# Fitting an antibody to a PqqD family protein

The surface this antibody Fv covers joins an exposed strand to neighboring helices, mixing acidic side chains with hydrophobic patches. It belongs to a PqqD family protein from Actinomycetes. All structures and outcomes here are computed predictions, plausible but untested by experiment.

Target sequence: MTPDSVPVPRLDVRFRNIRGQVLIARGEDALELTEAAAFVFRRIDGTRTVRRIGEELAAEYGIGADEAVTDAGDVLTHLAEAGFIGVEAPSS

Starting design: VH: QVQLVQSGAEVKKPGSSVKVSCKASGYTFTFYFISWVRQAPGQGLEWIGGIGPHSGSANYNAKFQGRVTITVDKSTTTAYMELSSLRSEDTAVYFCARFYDKWIISGGDVWGQGTTVTVSS VL: DIQMTQSPSSLSASVGDRVTITCKASQSIRDFLAWYQQKPGKAPKFLIYAASKLESGVPDRFSGSGSGTDFTLTISSLQPEDFATYFCQQDKLTPLTFGQGTKLEIK

This is the structural model for those sequences.
Amino acid sequence: MTPDSVPVPRLDVRFRNIRGQVLIARGEDALELTEAAAFVFRRIDGTRTVRRIGEELAAEYGIGADEAVTDAGDVLTHLAEAGFIGVEAPSS
Amino acid sequence: QVQLVQSGAEVKKPGSSVKVSCKASGYTFTFYFISWVRQAPGQGLEWIGGIGPHSGSANYNAKFQGRVTITVDKSTTTAYMELSSLRSEDTAVYFCARFYDKWIISGGDVWGQGTTVTVSS
Amino acid sequence: DIQMTQSPSSLSASVGDRVTITCKASQSIRDFLAWYQQKPGKAPKFLIYAASKLESGVPDRFSGSGSGTDFTLTISSLQPEDFATYFCQQDKLTPLTFGQGTKLEIK
């Protein structure tokens, strides 16, 4: 994903957070996320860009904005490839 | 440059506790989960638990729940594992390891050198 | 918990041999499988992640294959330095579980 991409939540994905152990599930498939990935996942709302999510990650974890935008793009791409999120098409 | 350095060997009596440290360097400490794994002499590898250093939230293998506490100190980039009510079968080498993936639960790409804990009377 | 079963428990082979070690999961773990090499007195060395991807610096005589429940580590031409114990580990869900290990001895 690019920094201007807008990730989209999927209605068929379940989220469970029990103190530092976070699972997302879709049908019989599941991923156990780190807390940093859970932070990014919870900011997926169909309106936030990758850049905005990365800037929020930077503020939360005290890291540089450029690094955080790259990191957010990476995790969001992996989640999309695994089928746990969607991506809004760039145009019509 | 990524490095995990553990505290030295310990000899303990049954019923006591041990606290092992794992000093991390060369990376953003709060971004990577730290696992603890042990290996009894001549035995395989056993996952004890791990911790997310940002929040300090730990999870544990149920086998050790109630006897183990995993903590971090962000200011010194150090993880700790404390095992209580020690018995002879807790004699093992204890390793810390960093997940290779910062986003999902994963195996460890960087390991500490190990800390030998011997429990004997 | 996800159980990991390795075979064989031990294996003797000669330099130049092709060696195959298998690992079976009690339920599907897709490709969330790592392989480690461990020499006596040392920490495990990360060899393979995501079932088939070589860690940087690992010789390409090592390869991994499989998905789902059945996985294989192959050494295509055994070298003297490959004498070690090999472990698989599932990394899909905590608790992270290891196979019991395969001790590779060189004749």
């Amino acid at each position: 994903m690019t920094p201007d991409s807008v990730p989209v939540p999927r209605l068929d994905v379940r989220f469970r957070n029990i103190r530092g152990q976070v699972l997302i599930a879709r049908g019989e498939d599941a991923l156990e996320l780190t807390e940093a990935a859970a932070f990014v996942f919870r900011r997926i709302d169909g309106t936030r860009t990758v850049r905005r999510i990365g800037e929020e990650l930077a503020a939360e974890y005290g890291i540089g904005a450029d690094e955080a935008v790259t990191d957010a793009g990476d995790v969001l791409t992996h989640l999309a490839e695994a089928g746990f999120i969607g991506v809004e098409a760039p145009s019509s | 440059q990524v490095q995990l350095v553990q505290s030295g060997a310990e000899v303990k009596k049954p019923g006591s506790s041990v606290k092992v440290s794992c000093k991390a360097s060369g990376y953003t400490f709060t971004f990577y989960f730290i696992s603890w794994v042990r290996q009894a002499p001549g035995q395989g590898l056993e996952w004890i638990g791990g911790i997310g250093p940002h929040s300090g939230s730990a999870n544990y293998n149920a086998k050790f729940q109630g006897r183990v506490t995993i903590t971090v100190d962000k200011s010194t980039t150090t993880a700790y594992m404390e095992l209580s009510s020690l018995r002879s079968e807790d004699t093992a080498v204890y390793f810390c390891a960093r997940f290779y993936d910062k986003w999902i639960i994963s195996g460890g790409d960087v390991w500490g050198q190990g800390t030998t804990v011997t429990v004997s009377s | 918990d996800i159980q990991m079963t390795q075979s064989p428990s031990s294996l003797s082979a000669s330099v130049g041999d092709r060696v195959t070690i298998t690992c079976k999961a009690s339920q599907s773990i897709r490709d969330f499988l790592a392989w480690y090499q461990q020499k006596p007195g040392k920490a495990p060395k990360f060899l393979i992640y995501a079932a088939s991807k070589l860690e940087s610096g690992v010789p390409d005589r090592f390869s991994g294959s499989g998905s789902g429940t059945d996985f294989t580590l192959t050494i295509s031409s055994l070298q003297p330095e490959d004498f070690a114990t090999y472990f698989c580990q599932q990394d899909k869900l905590t608790p992270l579980t290891f196979g019991q290990g395969t001790k590779l001895e060189i004749k």

Numbering is sequential along each chain. Binder residues are marked VH or VL, and unmarked residues are the target's. Each step is built on and compared with the current lead, which changes only when a variant comes out ahead.

## Step 1

Q: What does VH Gly52Pro + VL Phe32Leu do?

A: The prediction is essentially unchanged. Proline settles against Glu35, but leucine loses most of the ring's contact with Leu31, and VH His54 loses a backbone hydrogen bond with Glu35. Gains and losses may cancel.

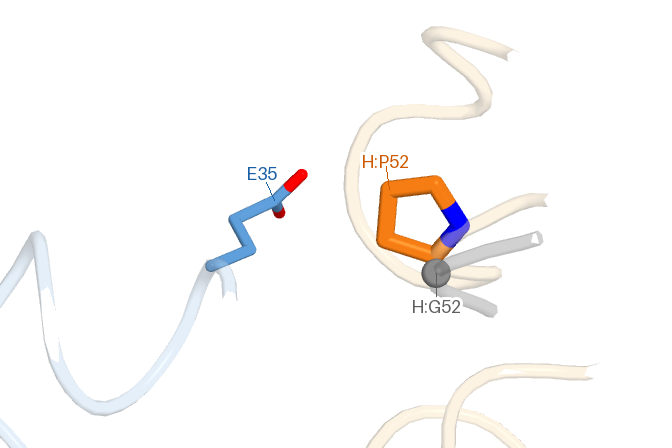
VH Gly52Pro beside Glu35, with the old side chain gray, the new one orange and the target blue. Only one of the repeated predictions is pictured each time, with dashes for its possible hydrogen bonds; only those that persist from model to model count as bonds in the text.

## Step 2

Q: How does VH Phe31Ile + VH Ile104Tyr fare?

A: It comes out ahead in the prediction and becomes the current lead. Where VH Ile104 skimmed the strand, tyrosine lies against Leu31, Leu33, His78 and Leu79. Covering this largely hydrophobic patch may help. VH Ile31, which could also contribute, keeps Ile63 but gives up Leu57 and Tyr61.

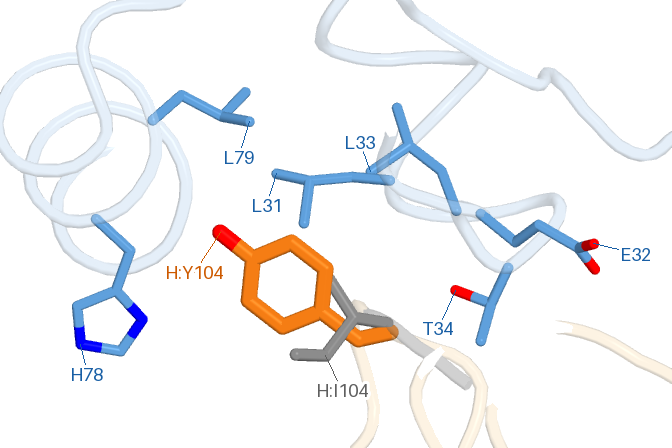
VH Ile104Tyr among Leu31, Leu33, His78 and Leu79.

## Step 3

Q: What follows from VH Asn59Glu + VH Asp101Glu?

A: The pair is expected to hurt. VH Glu59 hydrogen-bonds to the Gln21 backbone but brings negative charge near Glu32, a likely source of repulsion. VH Glu101 loses the aspartate's faint contact with Thr34.

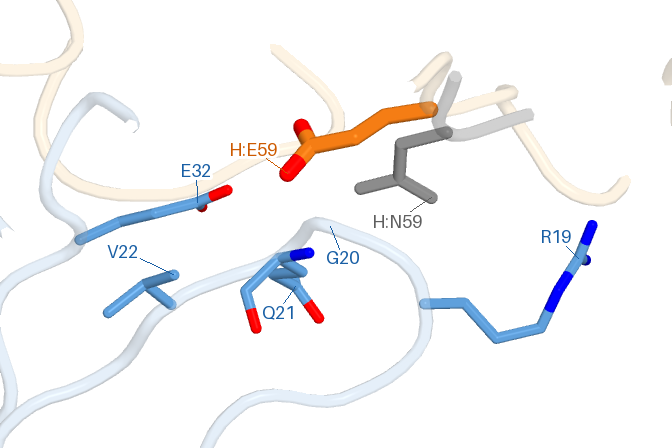
VH Asn59Glu near Gln21 and Glu32.

## Step 4

Q: Does VH Phe33Thr + VH Tyr104Ile help or hurt?

A: It is favored by the calculation and carried forward. Threonine largely withdraws from Thr34 and Glu35, while the restored isoleucine rests only against Leu31. The salt bridge from VL Lys92 to Asp29 also disappears. These losses do not explain the improvement.

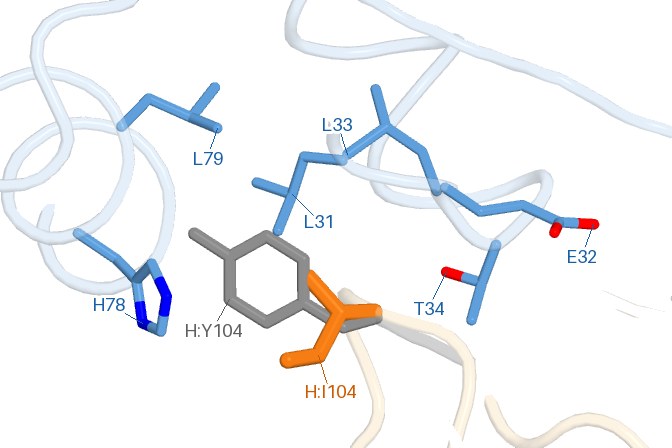
VH Tyr104Ile beside Leu31, Leu33, His78 and Leu79.

## Step 5

Q: What happens with VH Asp101Ser + VH Trp103Ile?

A: The variant falls behind in the prediction. Tryptophan spanned Ala36, Ala37, Leu57, Asp71 and Val75, its backbone hydrogen-bonded to Thr34. Isoleucine merely grazes Val75, probably leaving that pocket underfilled. Serine finds no lasting contact.

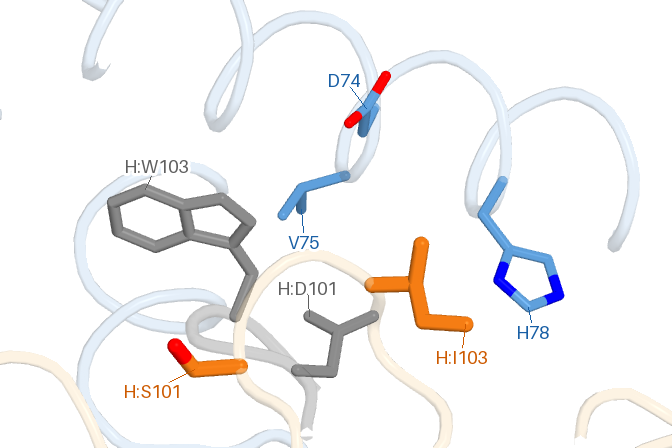
VH Trp103Ile + VH Asp101Ser near Asp74, Val75 and His78, with the old binder overlaid on the new pose.

## Step 6

Q: How does VH Ile105Leu + VL Leu93Ile compare?

A: It is disfavored by the calculation. VL Ile93 gains contact with Leu23, and VH Leu105 still touches Glu32 but lacks the main-chain hydrogen bond to it. A looser hold on the strand is one possible cause.

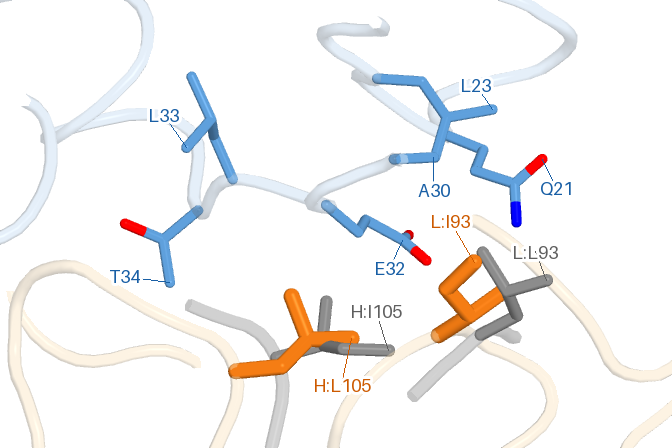
VH Ile105Leu + VL Leu93Ile around Leu23 and Glu32.

## Step 7

Q: What is the effect of VH Ile105Gly + VL Arg30Leu?

A: These replacements are expected to hurt. Glycine lets go of Glu32, and VH Trp103 loses its backbone pairing with Thr34, suggesting a less settled loop. Leucine reaches Phe84 but cannot keep arginine's salt bridge to Asp29.

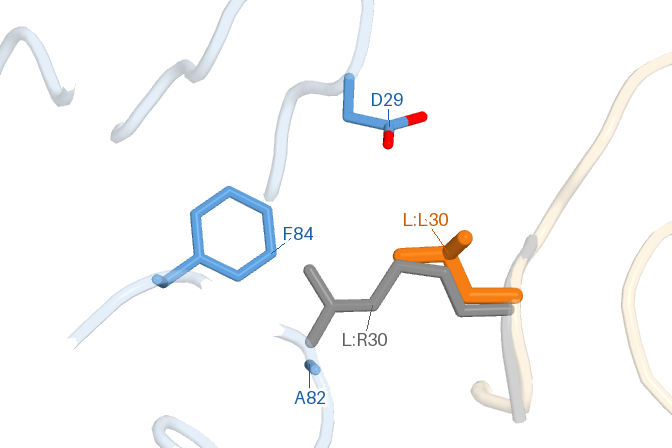
VL Arg30Leu near Asp29, Ala82 and Phe84, with the old binder overlaid on the new pose.

## Step 8

Q: Where does VH Ala58Thr + VL Leu93Ile land?

A: The prediction puts it about level with the current lead. Both positions stay peripheral, VH Thr58 brushing Arg19 and Gly20, and VL Ile93 brushing Gln21, Leu23 and Glu32. A new hydrogen bond from VH Asn59 to Glu32 brings no evident gain.

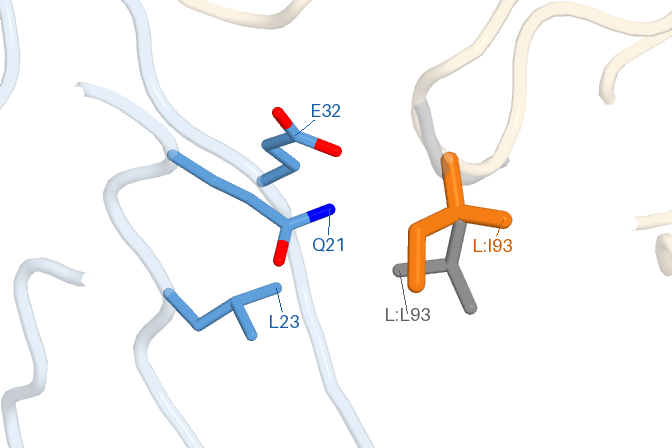
VL Leu93Ile beside Gln21, Leu23 and Glu32.

## Step 9

Q: What comes of VH His54Met + VH Trp103Ser?

A: It comes out far behind in the prediction. Methionine keeps Tyr61 but loses histidine's hydrogen bond to Glu60. The small serine vacates the tryptophan's pocket, and the loop loses backbone bonds to Thr34 and Glu32. Either replacement could be costly.

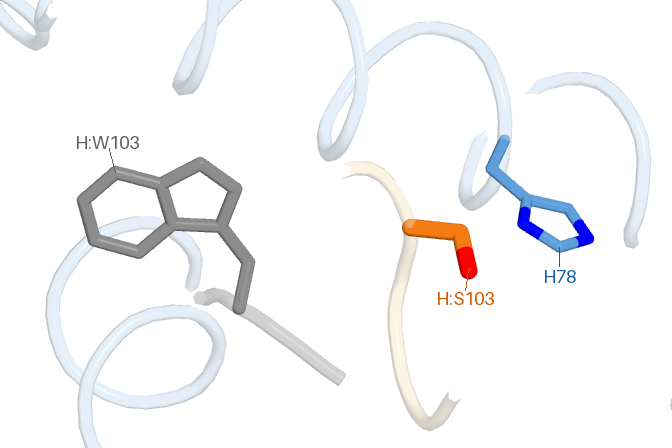
VH Trp103Ser near His78, with the old binder overlaid on the new pose.

## Step 10

Q: How does VH Asp101Arg + VH Ile105Asn fare?

A: The calculation disfavors it. Arginine finds no stable partner despite the acidic surface. Asparagine gives up isoleucine's close fit and backbone bond with Glu32, which may outweigh new contacts between VL Arg30 and Ala82.

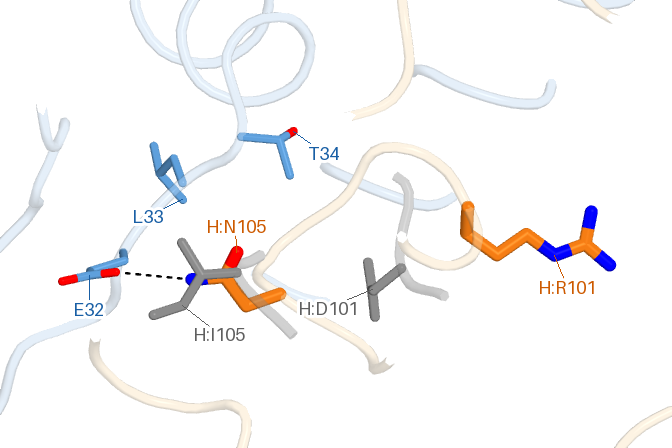
VH Ile105Asn + VH Asp101Arg along Glu32, Leu33 and Thr34.

## Step 11

Q: What does VH Trp103Lys + VL Arg30Ile do?

A: The predicted result is roughly a tie. Lysine abandons the pocket, while isoleucine trades the Asp29 salt bridge for nonpolar contact with Ala82 and Phe84. The binder shifts, and VH Asp101 hydrogen-bonds to Thr34, so a different fit may compensate.

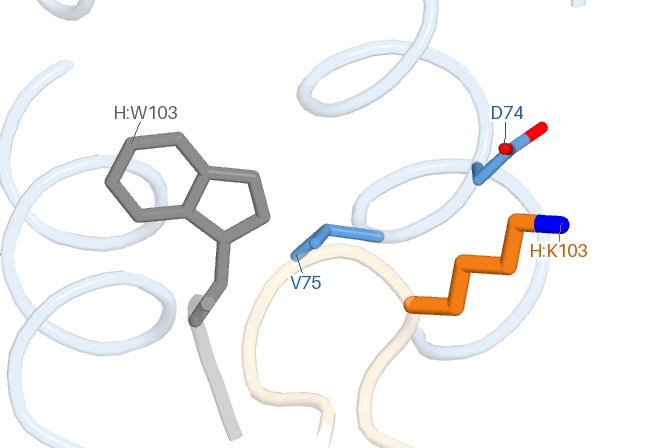
VH Trp103Lys near Asp74 and Val75, with the old binder overlaid on the new pose.

## Step 12

Q: What happens with VH Gly52Ala + VH Asn59Glu?

A: It is expected to hurt badly. Glutamate again sits near Glu32, consistent with charge repulsion. Alanine presses against Glu35, and VH His54 loses its backbone hydrogen bond there, although step 1 tolerated that loss.

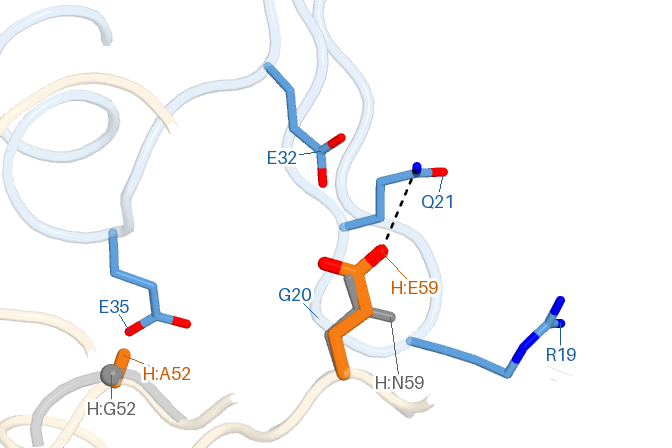
VH Asn59Glu + VH Gly52Ala near Gly20, Gln21, Glu32 and Glu35.

## Step 13

Q: How does VH Phe99Asn + VH Ile105Leu compare?

A: The calculation sees little difference. Asparagine loses the ring's contact with Thr34. This time VH Leu105 keeps the backbone bond to Glu32, so leucine need not break it as in step 6.

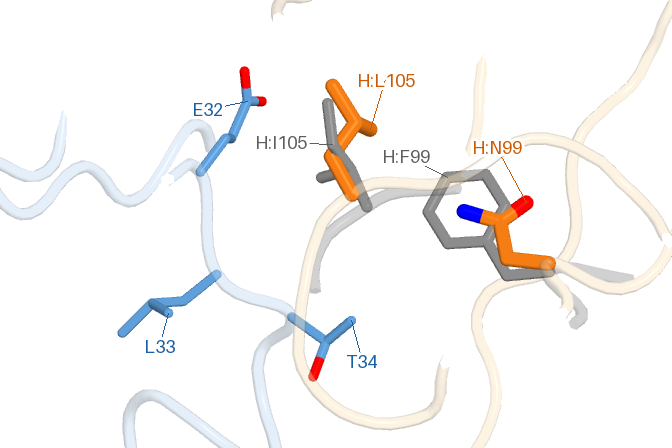
VH Ile105Leu + VH Phe99Asn along Glu32, Leu33 and Thr34.

## Step 14

Q: What follows from VL Phe32Trp + VL Thr94Asn?

A: The pair is strongly disfavored by the calculation. Phenylalanine lay against Leu31, and threonine hydrogen-bonded to Gln21 and Glu32. The replacements may disrupt that fit, but the variant cannot be placed reliably, so its contacts are unknown.

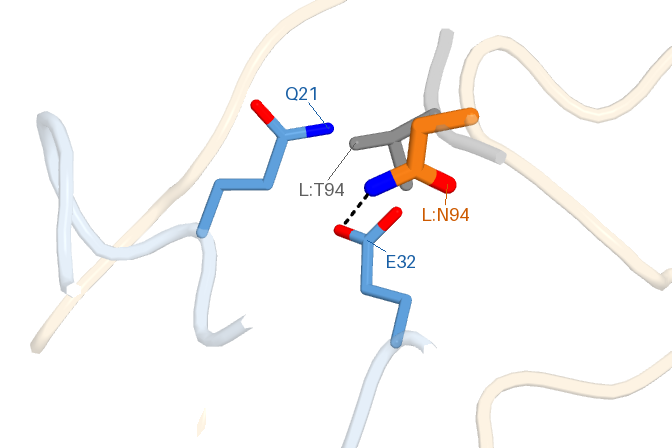
VL Thr94Asn with Gln21 and Glu32.

## Step 15

Q: Where does VH Trp103Leu + VH Ile105Phe land?

A: It lands far behind in the prediction. Leucine only skims the pocket, and phenylalanine meets His78 instead of Glu32. Backbone bonds to Thr34 and Glu32 vanish, suggesting that hydrophobicity without a matching shape is insufficient.

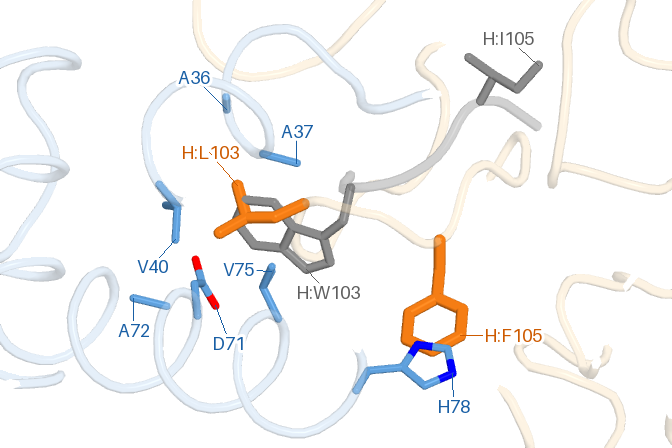
VH Trp103Leu + VH Ile105Phe near Ala37, Val75 and His78.

## Step 16

Q: Does VH Thr28Arg + VH Trp103Glu help or hurt?

A: It is expected to hurt greatly. Threonine touched Ile63, and tryptophan filled the pocket beside Asp71. Glutamate would plausibly suit neither that nonpolar lining nor the nearby acid, but no dependable pose is available to check.

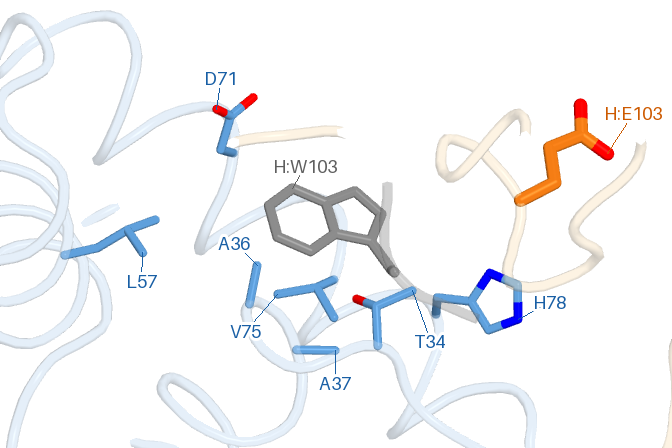
VH Trp103Glu near Ala37, Leu57, Asp71 and Val75, with the variant overlaid on the earlier design's pose.

## Step 17

Q: What is the effect of VH Trp103Phe + VH Ile104Tyr?

A: It comes out ahead in the prediction and becomes the current lead. Phenylalanine preserves the pocket contacts and Thr34 backbone bonds. Tyrosine trades Leu31 for Leu33, Val75 and His78, hydrogen-bonding to the histidine. Together these appear to outweigh the lost backbone bond between VH Ile105 and Glu32.

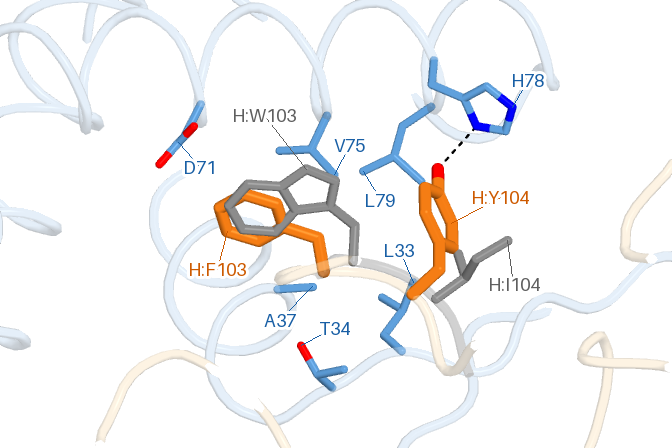
VH Trp103Phe + VH Ile104Tyr among Leu33, Thr34, Val75 and His78.

## What this target wants

The best design, from step 17, carries VH Phe31Ile + VH Phe33Thr + VH Trp103Phe + VH Ile104Tyr and comes out far ahead of the start in the prediction.

Final design: VH: QVQLVQSGAEVKKPGSSVKVSCKASGYTFTIYTISWVRQAPGQGLEWIGGIGPHSGSANYNAKFQGRVTITVDKSTTTAYMELSSLRSEDTAVYFCARFYDKFYISGGDVWGQGTTVTVSS VL: DIQMTQSPSSLSASVGDRVTITCKASQSIRDFLAWYQQKPGKAPKFLIYAASKLESGVPDRFSGSGSGTDFTLTISSLQPEDFATYFCQQDKLTPLTFGQGTKLEIK

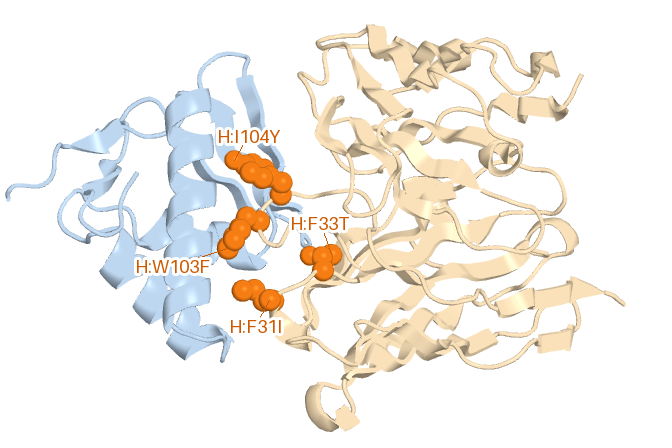
The final complex, with the target pale blue, the binder pale orange and side chains changed from the start as orange spheres.

Replacements came in pairs, so individual preferences are inferred. The predictions favor an aromatic at VH 103, filling the pocket between helices while its backbone pairs with Thr34. Tyrosine at VH 104 suits the His78 patch, though step 4 improved without it. Isoleucine at VH 105 fits against Glu32, with leucine sometimes tolerated.

Around this core, the favored design keeps polar partners for the target's acids: VH Lys102 for Glu67 and Asp71, VH His54 for Glu60, VH Ser55 for Glu35, VL Arg30 for Asp29 and VL Thr94 for Glu32. Nonpolar VH Ile31 covers Tyr61 and Ile63, and VL Phe32 covers Leu31.

The predictions discourage glutamate at VH 59, glycine, asparagine or phenylalanine at VH 105, and VL Phe32Trp + VL Thr94Asn. They also discourage nonaromatic residues at VH 103, where only the lysine variant held level, in a shifted pose.